# Side-chain replacements in an antibody Fv against ribosome-binding factor A

One helical lysine stands out at the binding site on ribosome-binding factor A from Ruthia magnifica subsp. Calyptogena magnifica: three acidic side chains of the starting antibody Fv converge on it. All structures and binding effects described here are computed, and none has been tested by experiment.

Target sequence: MLEQTSYRVERISELIRRELTLLLKTTTKDPRLSGVMITDVLASRDLSSAKVFYTVTKEDRTVVEPILSKASGFFRSRLSKTLDLRHTPALGFIFDSASNTGARIEQLLSKL

Starting Fv: VH: EVQLVQSGAEVKKPGSSVKVSCKASGYDFSDYATSWVRQAPGQGLEWMGVILPVLGTINYAQKFQGRVTITADESTSTAYMELSSLRSEDTAVYYCARLDYEGGDAFDYWGQGTLVTVSS VL: NFMLTQPHSVSESPGKTVTISCTRSSGKFRKKDGQWYQQRPGSAPTTVIYELNKRPSGVPDRFSGSIDSSSNSASLTISGLKTEDEADYYCQSEDSTIGGYVFGGGTKLTVL

Structure prediction before any mutation:
């Protein structure tokens, strides 16, 4: 029971991460967002919300954070059309402070 | 109350351009996308394009690519649609409509429409 | 890059039920990706169904939406038909390849 719930939440979190990464690349034209990368997604157990962790390479996080927060409804709408979920999680964007090292950034780039 | 108020009817000659305005009120304009949809006399609805100011994104229907320009002025909460190289086939009512992302991308509010007549 | 096909016209007597179809030419209707609009003569369209089967506030529950995956079509059903329902009806779906939208050709409903 707990094992099945953890597996489902992990799978959905990874689907969200992949879809948001694609959406960020394909739908944003604002140059302030060009250096934003999604590092991880942690969906809640009931799938009501998801924490979306990100890094920045060009702009200060104080410039990027308000834009991502304001656009969260748009990203959620796109996810609701592509994911096979009864309820699409609300998105919260969180700066990934633990990933400011060059090794972490290089790891994320190698997965592109 | 949400309202979209469009500029008045226009009569244009072939080869000219028209710019239709759409002033939004009753909501935070930058939180929503605005689409343009036209309807020729006796015909159906035809989507032309959309602007999403928060991400700086503008998408056009392929049919209108190169002739349509959609812009927005967030300080006046106004969207604009400009159609160039007008032909008689462009005679239509032009609507602006608000997209509600959290409402399934429904066009939940529409302007009153602007009749553009192209004749020589 | 697809078409939405609707019957050109339908008619039915007051008090009866009518169903208007909307068939997608390629690709399946995605979850929550389907809207229906009512347009009375001389007026702008108004939403009667969104996300395939949901009603906006103020739309009577005699309006309902459904999907039939075997025929790849969405349907608008109006029960207890009233003369005020006489209008043109349009379906709409997203074209994710361009980040845009497609309307059906429209259906004229006559209430006799």
């Amino acid at each position: 029971m707990l094992e099945q719930t953890s597996y489902r939440v992990e799978r959905i979190s990874e689907l969200i991460r992949r879809e948001l990464t694609l959406l960020l690349k394909t739908t944003t034209k604002d140059p302030r967002l060009s250096g934003v990368m999604i590092t991880d997604v942690l969906a809640s157990r009931d799938l009501s919300s998801a924490k979306v962790f990100y890094t920045v390479t060009k702009e200060d996080r104080t410039v990027v954070e308000p834009i991502l927060s304001k656009a969260s409804g748009f990203f959620r709408s796109r996810l609701s059309k592509t994911l096979d979920l009864r309820h699409t999680p609300a998105l919260g964007f969180i700066f990934d402070s633990a990933s400011n090292t060059g090794a972490r950034i290089e790891q994320l780039l190698s997965k592109l | 109350e949400v309202q979209l108020v469009q500029s008045g009817a226009e009569v244009k000659k072939p080869g000219s351009s028209v710019k239709v305005s759409c002033k939004a009120s009753g909501y935070d304009f930058s939180d929503y996308a605005t689409s343009w949809v036209r309807q020729a006399p006796g015909q159906g609805l035809e989507w032309m394009g959309v602007i999403l100011p928060v991400l700086g994104t503008i998408n056009y229907a392929q049919k209108f690519q190169g002739r349509v320009t959609i812009t927005a002025d967030e300080s006046t909460s106004t969207a604009y649609m400009e159609l160039s190289s007008l032909r008689s086939e462009d005679t239509a009512v032009y609507y602006c409509a608000r997209l509600d992302y959290e409402g399934g991308d429904a066009f939940d509010y529409w302007g009153q429409g602007t009749l553009v007549t192209v004749s020589s | 890059n697809f078409m939405l096909t609707q019957p050109h016209s339908v008619s039915e007597s007051p008090g009866k039920t009518v169903t208007i179809s909307c068939t997608r030419s390629s690709g399946k209707f995605r979850k929550k990706d389907g809207q229906w609009y009512q347009q009375r003569p001389g007026s702008a369209p108004t939403t009667v169904i969104y996300e395939l089967n949901k009603r906006p506030s103020g739309v009577p529950d005699r309006f309902s939406g459904s999907i039939d995956s075997s025929s790849n079509s969405a349907s608008l059903t109006i029960s207890g038909l009233k003369t005020e329902d006489e209008a043109d009806y349009y379906c709409q779906s997203e074209d994710s390849t361009i980040g845009g939208y497609v309307f059906g050709g429209g259906t004229k409903l006559t209430v006799l």

Numbering is sequential along each chain and follows no antibody scheme. The lysine, target Lys81, pairs with heavy-chain Asp105 and light-chain Asp33 and Glu94. Nearby, heavy-chain Leu52, Leu55 and Tyr101 rest against target Phe74. Each variant is built from and compared with the baseline, the best design so far.

## Variant 1

Heavy-chain p.Asp31Phe/p.Tyr101Arg is predicted to be strongly deleterious. In the baseline, Asp31 in CDR-H1 forms a salt bridge with target Lys70, while Tyr101 in CDR-H3 lies against target Gly73, Phe74 and Ser77. The variant cannot be placed reliably, so its contacts are unknown. Losing an acid and adding a base may suit this basic surface poorly, but the two effects cannot be separated.

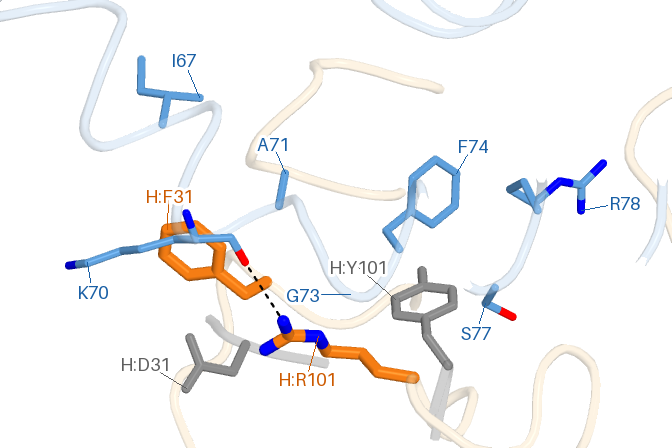
Heavy-chain p.Asp31Phe/p.Tyr101Arg near target Lys70, Phe74 and Ser77, with old side chains gray, new ones orange and target residues blue. These views use one predicted model apiece and draw its polar contacts as dashes; the description keeps to bonds found in a majority of the models.

## Variant 2

Light-chain p.Lys31Asn is predicted to be beneficial and becomes the baseline. The CDR-L1 lysine hydrogen-bonds to the backbone of target Leu85; asparagine instead bonds to the backbone of target Ser80 and rests against Asp84. A short, neutral amide plausibly fits where the target helix gives way to a loop, and it brings less positive charge to a basic region.

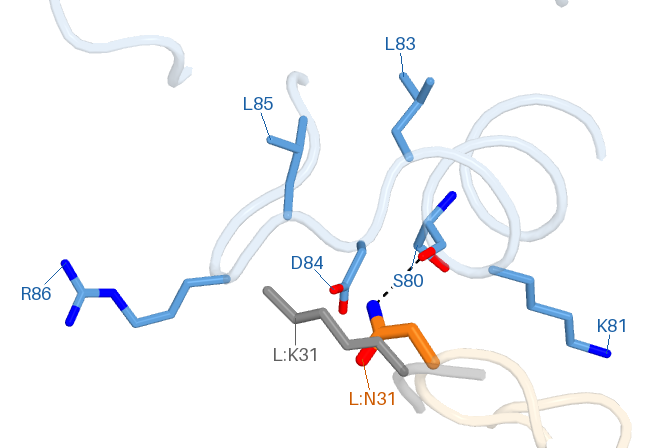
Light-chain p.Lys31Asn beside target Ser80, Asp84 and Leu85.

## Variant 3

Light-chain p.Asp33Leu is predicted to destabilize the complex greatly. At this CDR-L1 position, leucine still touches target Lys81 but cannot form the aspartate's salt bridge. Contacts also shift elsewhere, including a new salt bridge from heavy-chain Glu102 to target Arg76. Nonpolar contact appears to be a poor substitute for the original charge pair.

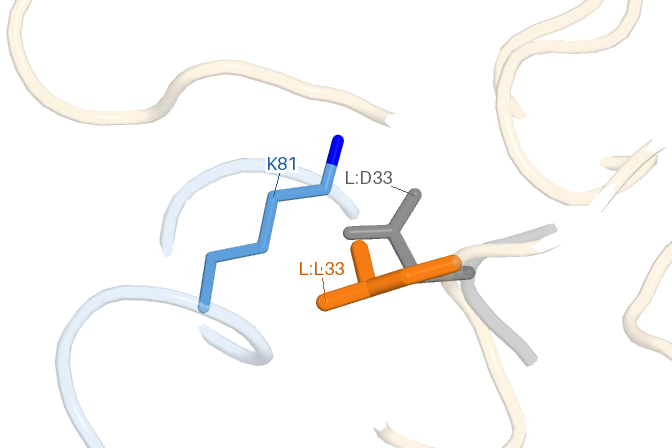
Light-chain p.Asp33Leu at target Lys81, with the old binder superposed on the new pose.

## Variant 4

Light-chain p.Asp33Glu is predicted to be deleterious. Glutamate keeps the charge and the contact with target Lys81, yet the salt bridge disappears, suggesting that the extra methylene misplaces the carboxylate. The retained charge may explain why the penalty is smaller than with leucine.

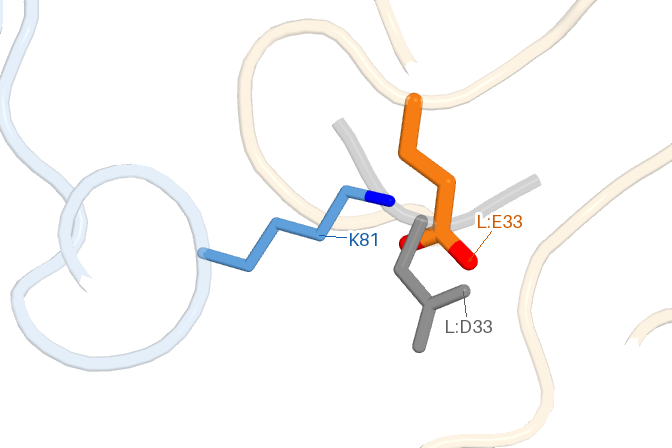
Light-chain p.Asp33Glu next to target Lys81.

## Variant 5

Light-chain p.Arg30Thr is predicted to be highly deleterious. The CDR-L1 arginine lies against target Lys81 despite their like charges. Threonine makes no persistent contact, and neighboring light-chain Asn31 loses its hold on target Ser80 and Asp84. The arginine's packing, and perhaps its support of the loop, seem to outweigh the repulsion.

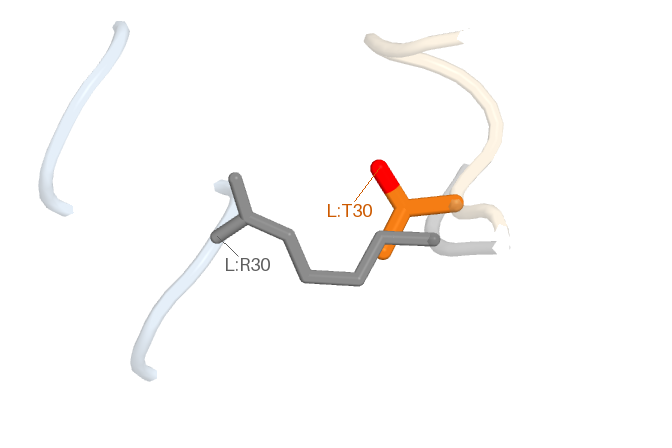
Light-chain p.Arg30Thr, with the old binder superposed on the new pose and no target residue near enough to draw.

## Variant 6

For light-chain p.Asn31Glu, the prediction is a large destabilization. The contacts with target Ser80 and Asp84 vanish, and glutamate finds no lasting alternative. Unlike asparagine or lysine, its side chain cannot donate a hydrogen bond to a backbone carbonyl, and target Asp84 may also repel it.

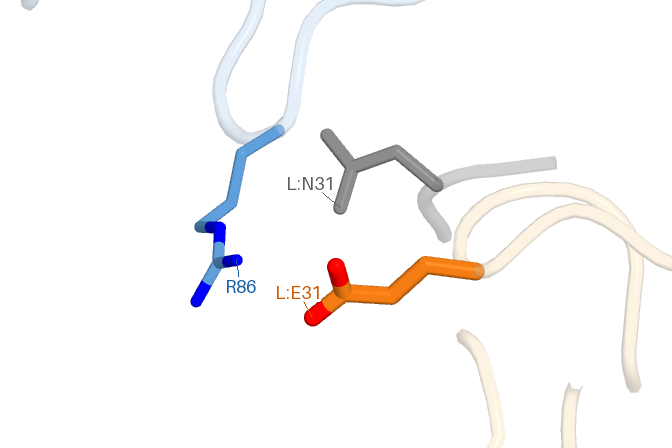
Light-chain p.Asn31Glu near target Arg86, with the old binder overlaid on the new pose.

## Variant 7

Heavy-chain p.Asp28Ile/p.Tyr101Lys is predicted to destabilize the complex severely. In the baseline, Asp28 in CDR-H1 pairs with target Lys70, and Tyr101 covers target Gly73 and Phe74. No dependable binding geometry emerges for the variant. As in variant 1, an acid is lost while the tyrosine becomes basic, so neither replacement can be blamed alone.

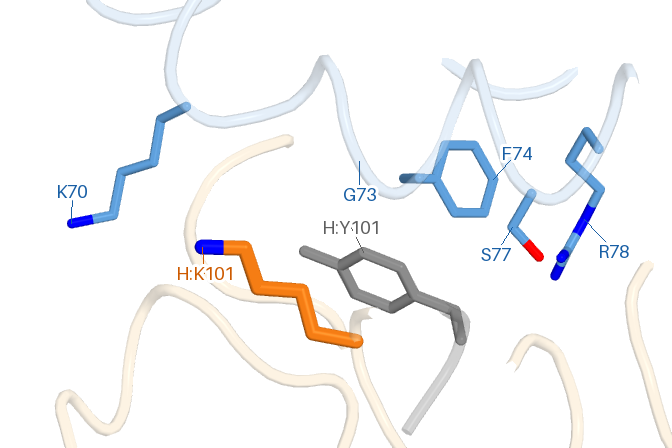
Heavy-chain p.Tyr101Lys near target Gly73, Phe74 and Ser77, with the variant overlaid on the earlier design's pose.

## Variant 8

Heavy-chain p.Gly104Asp is predicted to be strongly deleterious. This CDR-H3 glycine only grazes target Lys81, and the variant's placement is too uncertain to assign contacts. Although an acid could in principle pair with the lysine, the loop may need glycine's small size or backbone freedom.

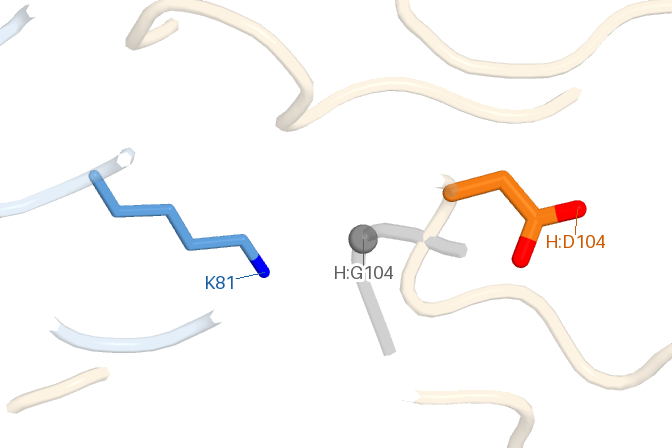
Heavy-chain p.Gly104Asp beside target Lys81.

## Variant 9

Heavy-chain p.Ala33Gln is predicted to stabilize the complex and is carried forward. Alanine in CDR-H1 has no consistent target contact, whereas the longer glutamine reaches target Phe74. Heavy-chain Val54 also gains contact with target Ile67, although some polar links are lost, including the salt bridge from heavy-chain Asp28 to target Lys70. Fuller coverage of the aromatic ring is a likely source of the gain.

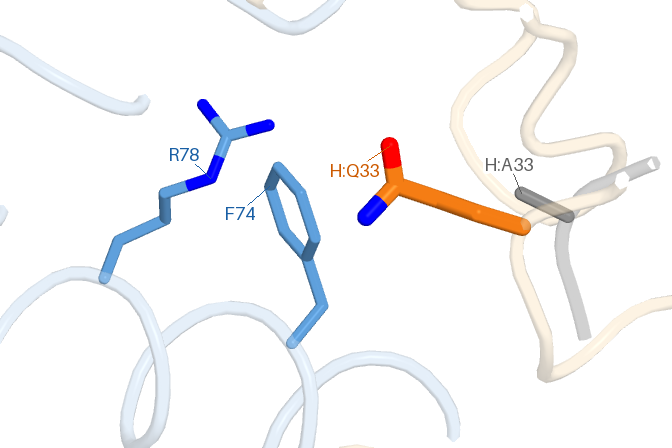
Heavy-chain p.Ala33Gln with target Phe74 and Arg78.

## Variant 10

A deleterious effect is predicted for light-chain p.Lys32Leu. The CDR-L1 lysine hydrogen-bonds to the backbone of target Arg86, while leucine merely brushes target Ser80. Losing a long hydrogen-bond donor probably loosens the attachment to this target loop.

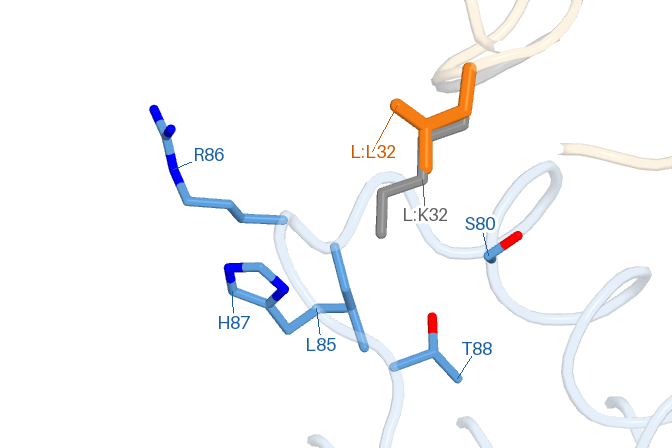
Light-chain p.Lys32Leu near target Ser80 and Arg86.

## Variant 11

Heavy-chain p.Leu52Phe/p.Thr57Ile is predicted to destabilize the complex. In CDR-H2, Phe52 keeps the leucine's contact with target Phe74, and Ile57 joins it there, giving up the threonine's hydrogen bond to the target Thr27 backbone. Heavy-chain Gln33 loses contact with that ring, and heavy-chain Val54 with target Ala71. Crowding or the lost bond could be responsible.

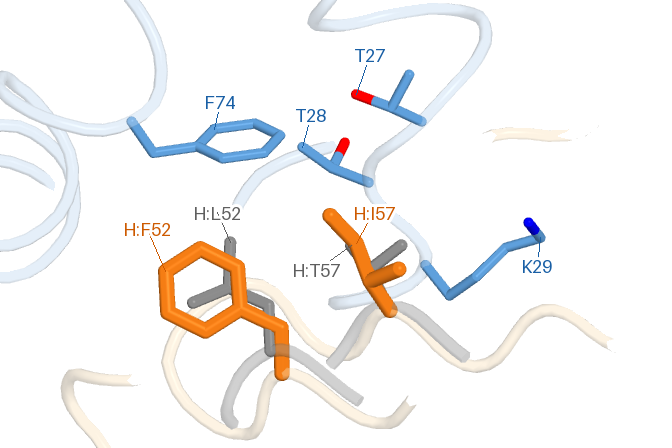
Heavy-chain p.Leu52Phe/p.Thr57Ile around target Thr27 and Phe74.

## Variant 12

The combination heavy-chain p.Asp105Gln/light-chain p.Glu94Trp is predicted to be severely deleterious. In the baseline, both CDR3 acids form salt bridges with target Lys81, and Glu94 also pairs with target Arg78. The Fv now sits differently, with Gln105 bonding to target Arg76 and Trp94 lying against target Arg76 and Ser77. Together, the acids probably fix the binder's orientation.

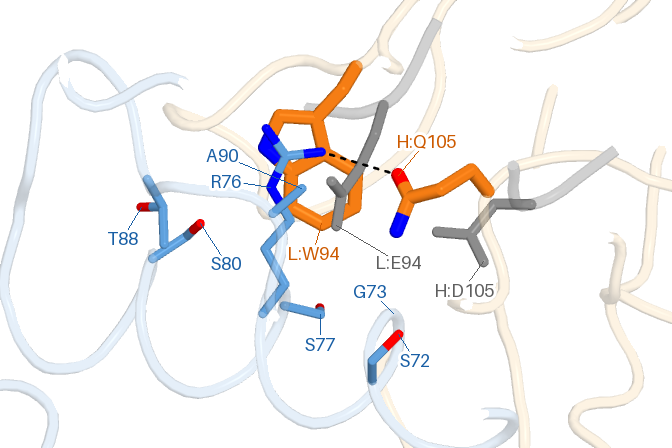
Heavy-chain p.Asp105Gln/light-chain p.Glu94Trp near target Arg76 and Ser77, with the old binder superposed on the new pose.

## Variant 13

Light-chain p.Asn31Gly is predicted to destabilize the complex sharply. In the current baseline, asparagine bonds to the backbone of both target Ser80 and Leu85; glycine scarcely reaches target Asp84. Light-chain Asp33 also stops packing against target Lys81. Read with variant 6, this suggests that the amide itself matters, beyond removal of the original lysine's charge.

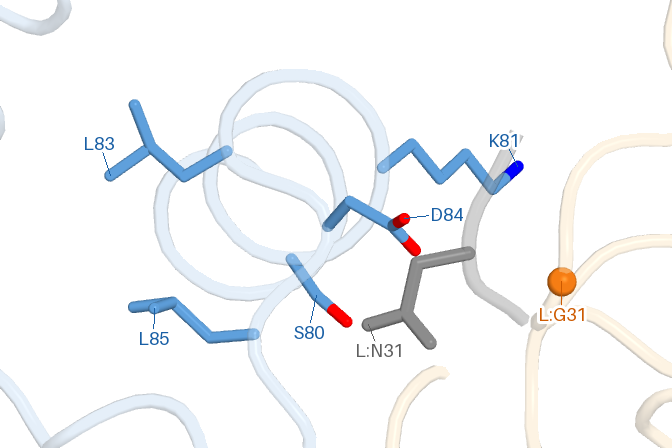
Light-chain p.Asn31Gly beside target Ser80, Asp84 and Leu85.

## Variant 14

Light-chain p.Lys32Val/p.Glu94Asp is predicted to be highly deleterious. Val32 touches target Lys81 but lacks the lysine's bond to the target Arg86 backbone. Asp94 keeps the salt bridge to target Lys81 and loses the one to Arg78. Both side chains may be too short for their former partners, though their shares of the penalty are unresolved.

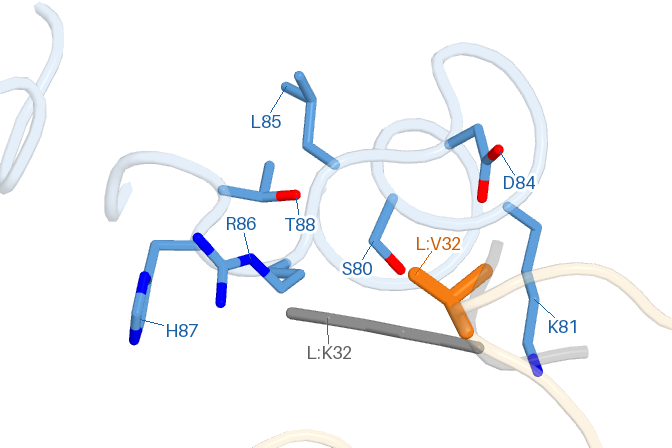
Light-chain p.Lys32Val near target Lys81 and Arg86.

## Variant 15

Heavy-chain p.Asp31Ala/light-chain p.Gly99Arg is predicted to be beneficial, and both replacements enter the baseline. Ala31 still touches target Lys70, and the salt bridge passes to heavy-chain Asp28. In CDR-L3, where glycine only skims target Arg78, Arg99 reaches target Thr26 with a hydrogen bond, despite sitting near the like charge of Arg78. The heavy-chain Gly104 backbone also gains a bond to target Lys81. These new links may account for the gain, but neither replacement is tested alone.

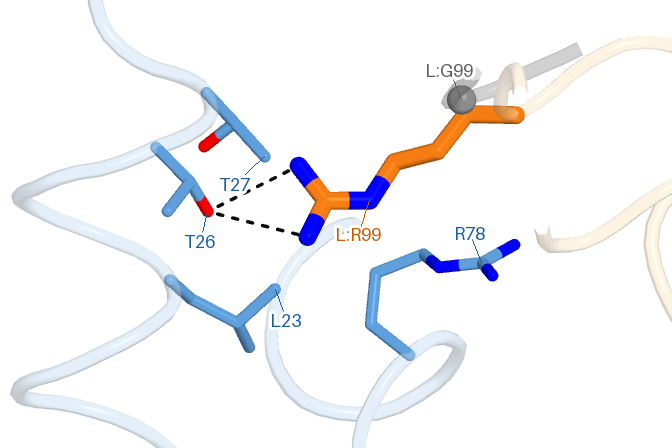
Light-chain p.Gly99Arg with target Thr26 and Arg78.

## Variant 16

With heavy-chain p.Asp28Leu, the complex is predicted to be destabilized. Leucine preserves the packing against target Lys70 but not the salt bridge, and light-chain Arg99 loses its bond to target Thr26. With heavy-chain position 31 now alanine, Asp28 probably matters as the lysine's remaining acidic partner.

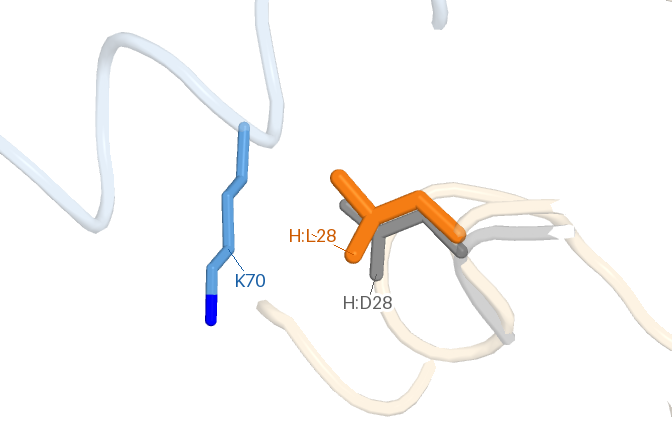
Heavy-chain p.Asp28Leu at target Lys70.

## Variant 17

Heavy-chain p.Thr57Phe is predicted to be neutral, and the baseline keeps threonine. Phenylalanine retains contact with target Thr27 but loses the hydrogen bond to its backbone. The ring's larger surface may offset that loss.

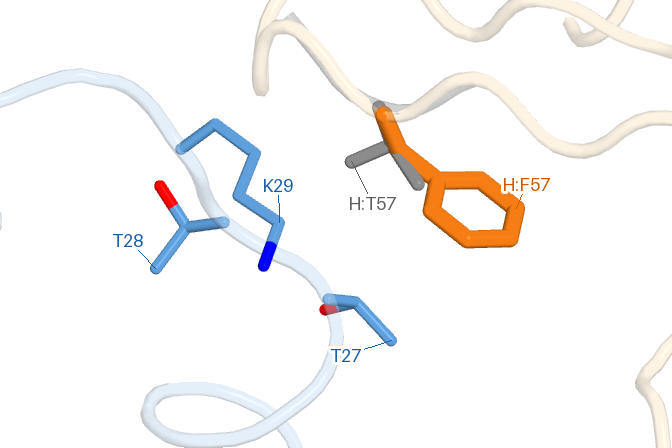
Heavy-chain p.Thr57Phe beside target Thr27, Thr28 and Lys29.

## The final design and what the predictions favor

The best design is variant 15, which carries heavy-chain p.Asp31Ala/p.Ala33Gln and light-chain p.Lys31Asn/p.Gly99Arg. It is predicted to form a far more stable complex than the starting Fv, and its interface is modeled with confidence.

Final Fv: VH: EVQLVQSGAEVKKPGSSVKVSCKASGYDFSAYQTSWVRQAPGQGLEWMGVILPVLGTINYAQKFQGRVTITADESTSTAYMELSSLRSEDTAVYYCARLDYEGGDAFDYWGQGTLVTVSS VL: NFMLTQPHSVSESPGKTVTISCTRSSGKFRNKDGQWYQQRPGSAPTTVIYELNKRPSGVPDRFSGSIDSSSNSASLTISGLKTEDEADYYCQSEDSTIRGYVFGGGTKLTVL

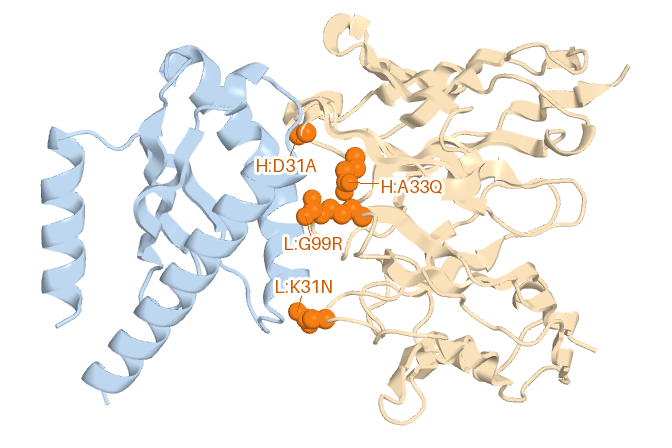
The whole final complex, with the target pale blue, the binder pale orange and side chains that differ from the start as orange spheres.

The predictions favor precisely placed acids facing the target's basic residues. Heavy-chain Asp105 and light-chain Glu94 engage target Arg78 and Lys81, and heavy-chain Asp28 pairs with target Lys70. Aspartate is also preferred at light-chain position 33, although its salt bridge is absent from the final model.

Around target Phe74, the favored packing comes from heavy-chain Gln33, Leu52 and Leu55, with heavy-chain Val54 alongside and Tyr101 over target Gly73. Heavy-chain position 57 accepts threonine or phenylalanine. In the light chain, the models prefer hydrogen-bond donors: Arg30, Asn31 and Lys32 along the target's Ser80 to Arg86 stretch and, less certainly, Arg99 at target Thr26.

The predictions argue against swapping the salt-bridging acids for nonpolar residues when no other acid takes over, changing their length, or stripping CDR-L1 of its donors. They also disfavor an acid at light-chain position 31 or heavy-chain position 104, so negative charge appears to suit this basic target only where it reaches a partner and fits the loop.